Side-chain replacements in a nanobody against a dehydratase medium subunit

The target is the dehydratase medium subunit from Eubacteriales: MKYHKYEKPSIYIYYSSEIKDISTFNHVLFGIEEEGIPYEVREHKESHSFELSYKAAQDSRLAVGIGIHGSGKITLTFNKLKKGENLFVTTLDSGEEILRNLGANAGRLVKGIAFK

The starting nanobody, numbered sequentially along its chain, is: QLQLQESGPGLVKPSETLSLTCTVSGGSDPSAFYFDGWIRQPPGKGLEWIGHITQFEYTNYNPSLENRVTISVDTSKNQFSLKLSSVTAADTAVYYCARRAISVKGGQIQFKEYRGQGTLVTVSS

Predicted complex (target, then binder):
């Protein structure tokens, strides 16, 4: 029997395998959840955040990707920007509000509403 | 050059549904994200935002109209539409379609708006 699966278009978050405690970016996820947009979090081999976010945006059916480097650098992009061009850039140590706003802005981009 | 053109009946009877289509044509639009929407201007009044829809079909409507408004897209025809149900004389206005696009230039977020010429819709018996 073939499994019939509903696949939701989702924002993709690709984080570096060098990040051992994924709770460090929970507030990014909370921001996306506040906007009500599906997301998927996946581990990837260590790469620059802009490479991770670029790949995530290409893979995302919502065309939005977030990349998190082992240093804590975070980038947010969409699929038609060039590699290295980012809408938003921050770091894991920038505070809960800034992390939450970055996540919210990913959802707000999809919804077409104003950024925080 | 990207161009937007409204089409649809200019006269609608009270209680019926106003239905307009916007056709997007012209040059390329490289923006990854855009949203398409409708604005109206009743005679002698300011512009009123009706709503918009993203390319992923997420909608945002003016709360005063949201129970009567449906905005939809037809990507195969490069068109998006407005349906406004249960119209009254108060819905007489010039209706404009618009596209807003997001891009990045020089590391900065840019917004660009394309707007049609507008079409008058009169609600009258």

All structures and outcomes here are computed predictions, not measurements.

1. The first candidate takes binder phenylalanine 33 to methionine in CDR1 and asparagine 60 to methionine in CDR2. Phe33 rests against target Phe78 and Leu109, while Asn60 hydrogen-bonds to the backbone of target Lys111. The change is predicted to be neutral for binding, so the starting design remains the parent, the best so far. Met33 keeps the same partners, and Met60 lies against Lys111 without the bond. Binder Thr54 loses its contacts, binder His52 moves its backbone bond from target Gly112 to Lys111, and binder Arg100 bonds to Gly112 instead. The gains and losses may simply cancel.

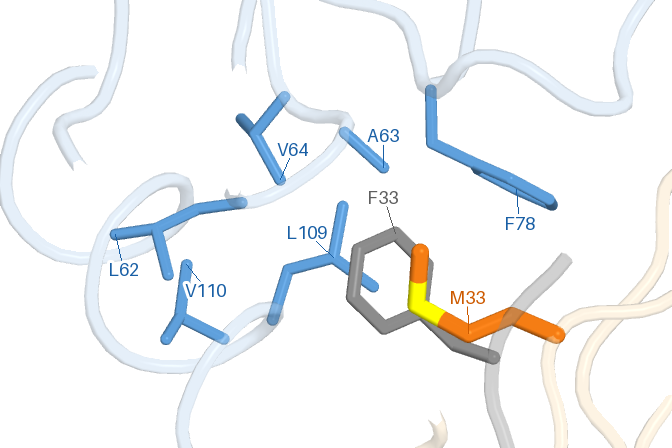
Phenylalanine 33 to methionine near target Phe78 and Leu109, with the old side chain gray, the new one orange and target residues blue. These views use one predicted model apiece and draw its polar contacts as dashes; only those that persist from model to model count as bonds in the text.

2. Next is binder histidine 52 to tyrosine in CDR2, where the histidine hydrogen-bonds to the backbone of target Gly112. This variant is one to drop, with far worse predicted binding. It has no reliable modelled pose, so the contacts cannot explain why, though the larger ring may not fit so close to the target backbone.

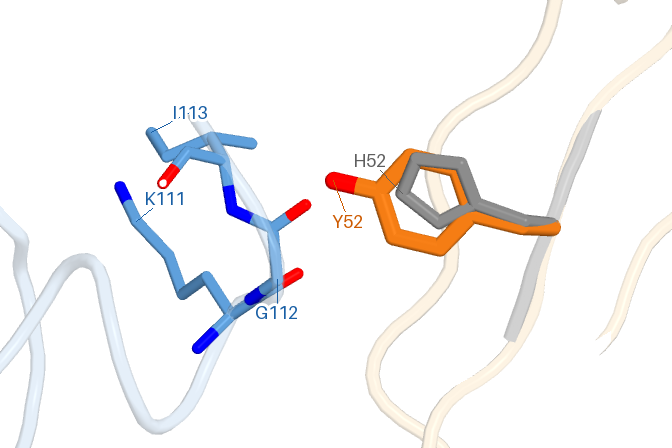
Histidine 52 to tyrosine, laid onto the parent's pose beside target Lys111, Gly112 and Ile113.

3. The binder is altered by phenylalanine 35 to tyrosine, at a CDR1 position lying against target Gly112. Its predicted grip tightens, and this becomes the parent. Tyr35 touches the same glycine, so the contacts show no clear cause. Plausibly the ring keeps its fit while the hydroxyl suits the polar backbone nearby.

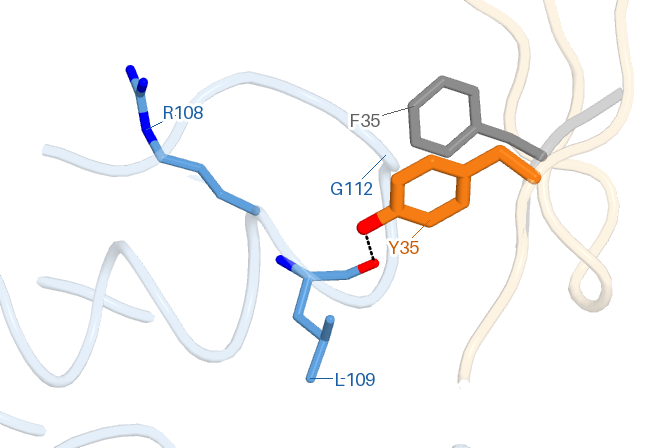
Phenylalanine 35 to tyrosine beside target Arg108, Leu109 and Gly112.

4. This candidate combines binder proline 30 to serine in CDR1 with valine 104 to proline in CDR3. Pro30 only grazes target Lys80, whereas Val104 sits against target Leu81 and Leu87. The change is predicted to hurt binding, and the parent stays. Ser30 remains peripheral, Pro104 trades Leu87 for target Phe78, and binder Ile109 loses target Phe88. Proline may reshape CDR3 unfavorably, but neither replacement is tested alone.

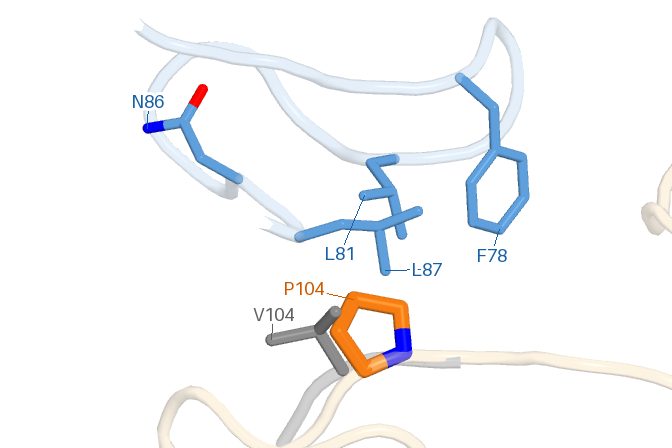
Valine 104 to proline among target Phe78, Leu81 and Leu87.

5. Binder isoleucine 109 to threonine alters a CDR3 residue that nestles against target Leu87 and Phe88. The variant is expected to bind worse and is dropped. Thr109 still touches Leu87 and hydrogen-bonds to its backbone, but no longer reaches Phe88. The backbone of binder Ala32 also gains a bond to target Lys80. These polar gains apparently do not repay the lost hydrophobic packing.

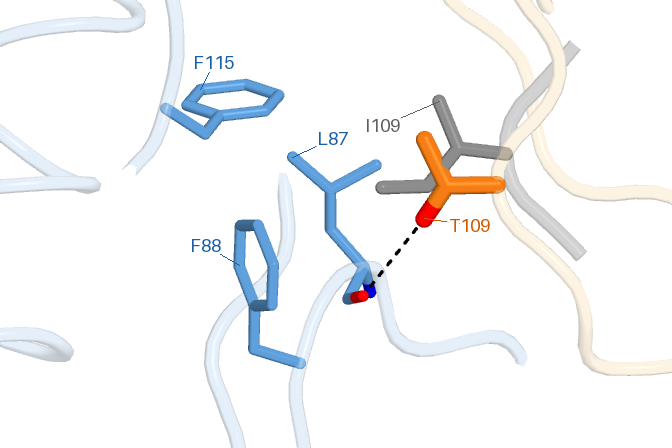
Isoleucine 109 to threonine with target Leu87, Phe88 and Phe115.

6. The binder is altered by phenylalanine 56 to leucine in CDR2, where the ring covers target Leu62 and Ala63. Its modelled grip loosens, so the parent is retained. Leu56 only brushes this patch. Binder Gln55 and Arg100 gain contacts, but binder Thr54 loses its hydrogen bond, and binder Tyr58 exchanges target Ile37 and Lys111 for Leu62. Leucine's shape may fit poorly enough to unsettle the surrounding loop.

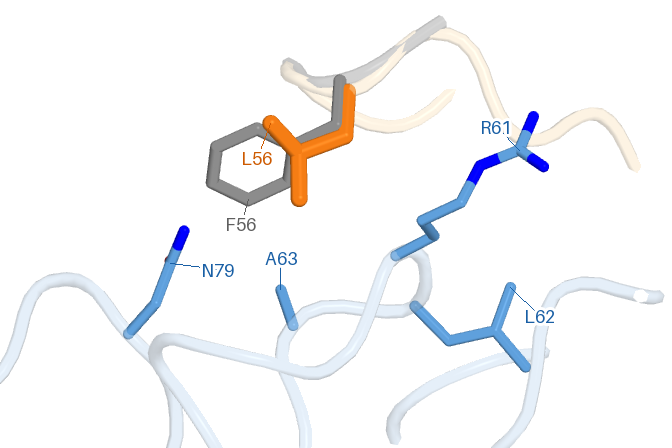
Phenylalanine 56 to leucine near target Arg61, Leu62, Ala63 and Asn79, with the parent laid onto the new pose.

7. Here binder histidine 52 to leucine comes with lysine 112 to threonine in CDR3. His52 bonds to the backbone of target Gly112, while the binder's own Lys112 has no lasting target contact. The change is predicted to help binding, and both replacements enter the parent. Yet Leu52 merely skims target Lys111 and Gly112, Thr112 finds no stable partner, and binder Asn60 loses its hydrogen bond. The contacts do not explain the gain, and neither replacement can take sole credit.

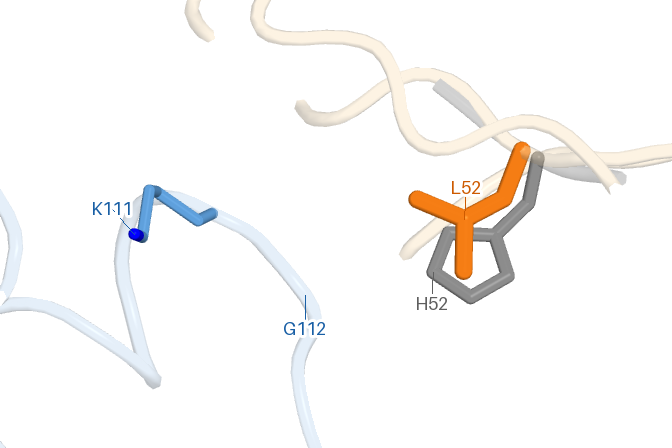
Histidine 52 to leucine beside target Lys111 and Gly112.

8. Binder phenylalanine 33 to glutamate replaces the ring that meets target Phe78 and Leu109. This variant is dropped, as it is predicted to bind far worse. Glu33 keeps Phe78 and forms a salt bridge with target Lys80, which also bonds to the backbone of binder Ala32, but the Leu109 contact disappears. Putting a charge on this hydrophobic patch probably costs more than the salt bridge returns.

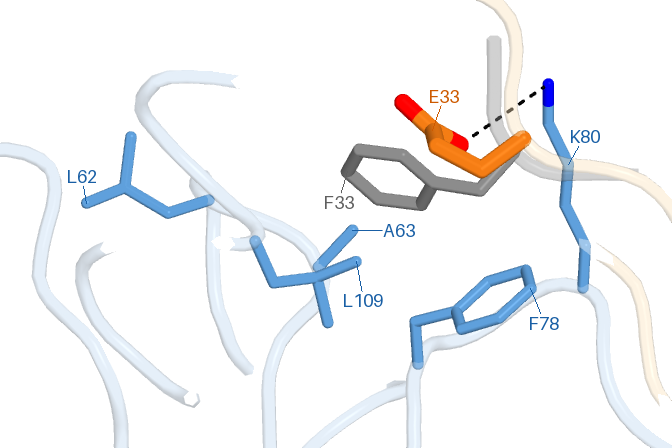
Phenylalanine 33 to glutamate with target Phe78, Lys80 and Leu109.

9. The binder is altered by tyrosine 35 to aspartate and, in CDR2, tyrosine 58 to tryptophan. In the current parent, Tyr35 lies on target Gly112 and hydrogen-bonds to the backbone of target Leu109, while Tyr58 contacts target Ile37, Val110 and Lys111. The computed grip loosens greatly, and neither replacement is kept. Trp58 retains those partners, but Asp35 loses the bond and hardly reaches Gly112, and binder Phe111 leaves target Phe115. That points toward position 35, although a cost from tryptophan cannot be excluded.

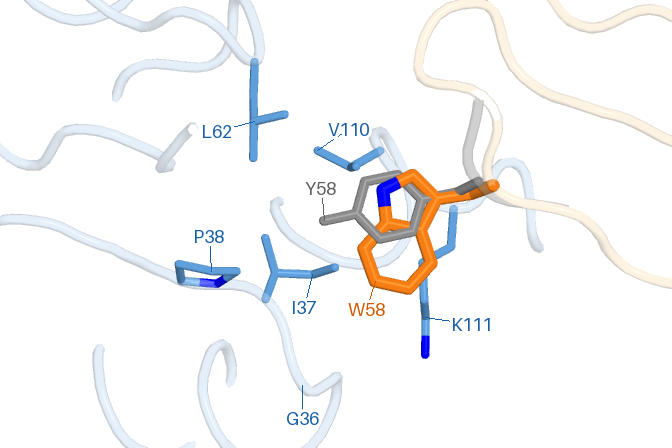
Tyrosine 58 to tryptophan among target Ile37, Val110 and Lys111.

10. This candidate takes binder leucine 52 to histidine and threonine 54 to asparagine, both in CDR2. Leu52 makes only glancing contact with target Lys111 and Gly112, while Thr54 touches Lys111 and bonds to the backbone of target Val110. The change is predicted to help binding and gives the new parent. His52 now bonds to the Lys111 backbone and rests on Gly112, and Asn54 keeps the Val110 bond without touching Lys111. Binder Asn60 and Arg100 gain bonds to the same backbone stretch, and Tyr35 settles against target Leu109, though binder Ile109 loses target Phe115. A better-matched hydrogen-bond network is the likely reason, with credit going to the pair.

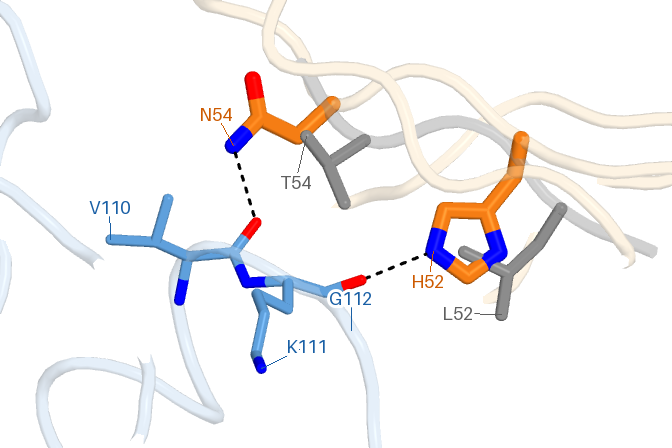
Leucine 52 to histidine and threonine 54 to asparagine along target Val110, Lys111 and Gly112.

11. Binder proline 30 to tyrosine changes a residue just within reach of target Lys80. The variant brings no predicted gain or loss, so the parent stands. Tyr30 makes no consistent target contact, and binder Asn60 loses its bond to target Lys111. Position 30 seems too peripheral for a larger side chain to add anything.

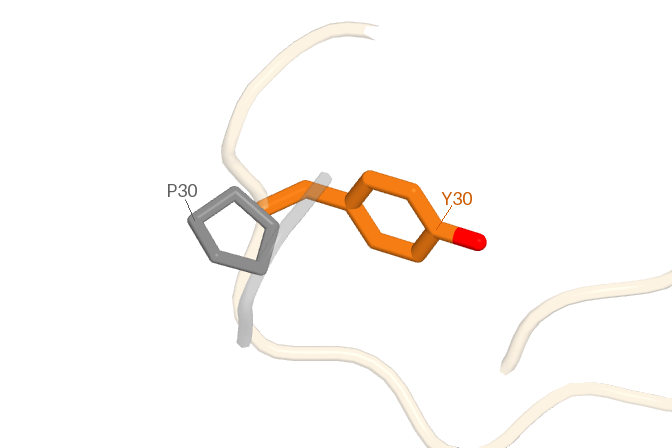
Proline 30 to tyrosine, with no target residue close enough to be drawn.

12. The binder is altered by tyrosine 35 to phenylalanine. Tyr35 lies against target Leu109 and Gly112 and bonds to the Leu109 backbone. The predicted grip loosens, so tyrosine stays. Phe35 preserves the packing but loses the hydrogen bond, while binder Phe56 picks up target Lys80. Since only the hydroxyl is removed, its bond probably accounts for tyrosine's advantage.

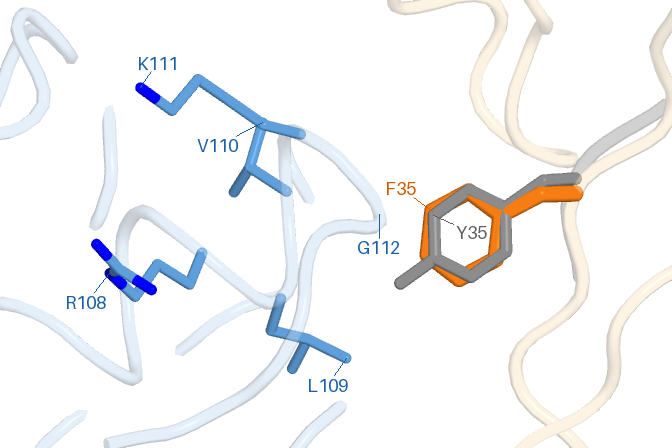
Tyrosine 35 to phenylalanine beside target Arg108 through Gly112.

13. Binder phenylalanine 56 to tryptophan is paired with asparagine 60 to lysine. Phe56 covers target Leu62 and Ala63, and Asn60 bonds to the backbone of target Lys111. The change is predicted to hurt binding badly and is discarded. Trp56 contacts target Pro9, Arg61 and Leu62 and bonds to the Arg61 backbone, while Lys60 touches target Ile113 in place of the old bond. Binder Tyr35 and Tyr58 lose packing against target Leu109 and Lys111, respectively. Added bulk, added charge or both may displace the binder.

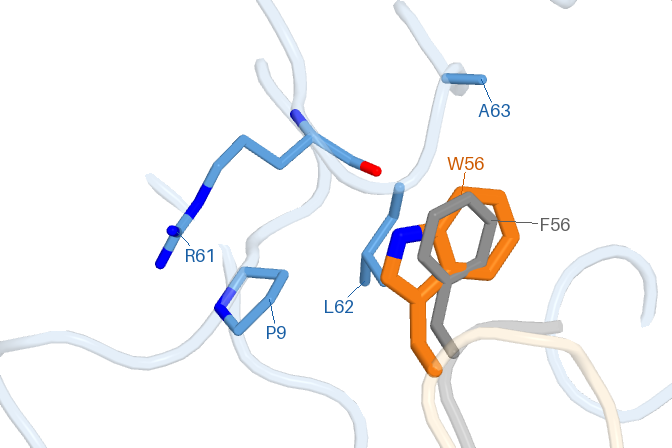
Phenylalanine 56 to tryptophan near target Pro9, Arg61 and Leu62, with the parent laid onto the new pose.

14. Binder phenylalanine 56 to valine replaces the same ring over target Leu62 and Ala63. This variant is a keeper, predicted to bind better, and becomes the parent. Val56 holds only Leu62, but neighboring binder Gln55 now hydrogen-bonds to target Asn79 and leans on target Lys80. Valine is shorter than leucine and branches closer to the backbone, which may let it stay seated while positioning Gln55 for that bond.

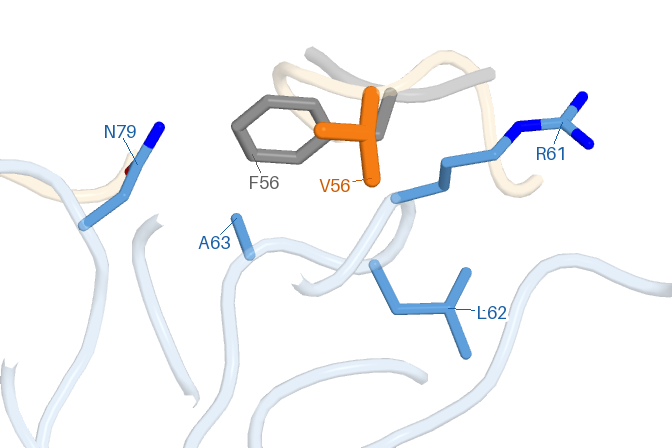
Phenylalanine 56 to valine with target Leu62, Ala63 and Asn79.

15. The binder is altered by tyrosine 35 to valine, where the tyrosine contacts target Leu109 and Gly112 and bonds to the Leu109 backbone. Its expected grip loosens, and the parent is kept. Val35 reaches only Gly112, and binder Asn60 loses its bond, although the backbone of binder Ala32 gains one to target Lys80. Valine appears to lack both the reach and the polar tip that suit this site.

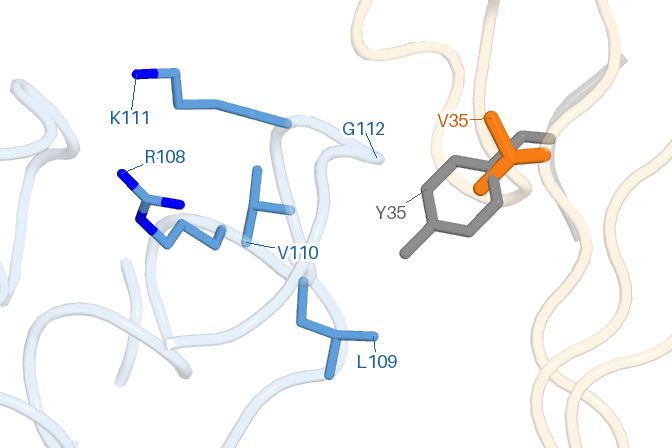
Tyrosine 35 to valine beside target Arg108 through Gly112.

The best design overall is candidate 14, predicted to bind far better than the start. It carries phenylalanine 35 to tyrosine, threonine 54 to asparagine, phenylalanine 56 to valine and lysine 112 to threonine, with histidine restored at 52.

Its sequence is: QLQLQESGPGLVKPSETLSLTCTVSGGSDPSAFYYDGWIRQPPGKGLEWIGHINQVEYTNYNPSLENRVTISVDTSKNQFSLKLSSVTAADTAVYYCARRAISVKGGQIQFTEYRGQGTLVTVSS

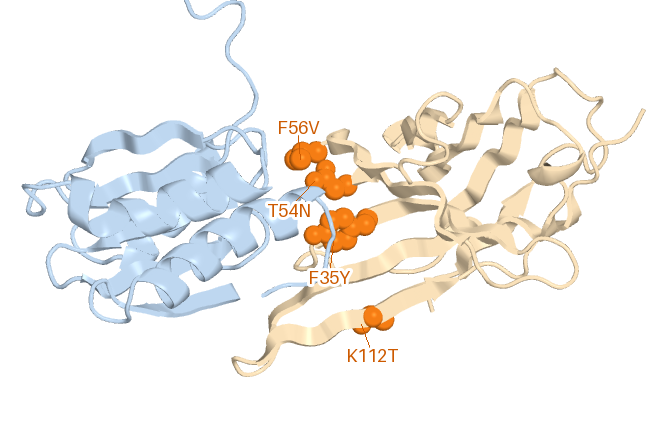
The final complex, with the target pale blue, the binder pale orange and side chains that differ from the start as orange spheres.

The predictions favor a binder that hydrogen-bonds along the target backbone from Leu109 to Gly112, here through binder Tyr35, His52, Asn54, Asn60 and Arg100. The evidence is clearest at 35, where tyrosine beats both phenylalanine and valine. The replacements kept at binder positions 54 and 112 are tested only in pairs, so their individual value is uncertain.

Around that network, the predictions favor nonpolar packing: binder Phe33 on target Phe78 and Leu109, binder Tyr58 on target Ile37 and Val110, and binder Ile102, Val104, Ile109 and Phe111 across target Leu81, Leu87, Phe88 and Phe115. Binder position 56 does best with compact valine, while leucine fares worse than phenylalanine. The predictions argue against glutamate at 33, tyrosine at 52 and threonine at 109 and, less certainly because they come in pairs, against aspartate at 35, tryptophan at 56, lysine at 60 and proline at 104. At binder positions 33 and 109, they favor keeping hydrophobic contact over trading it for a salt bridge or hydrogen bond.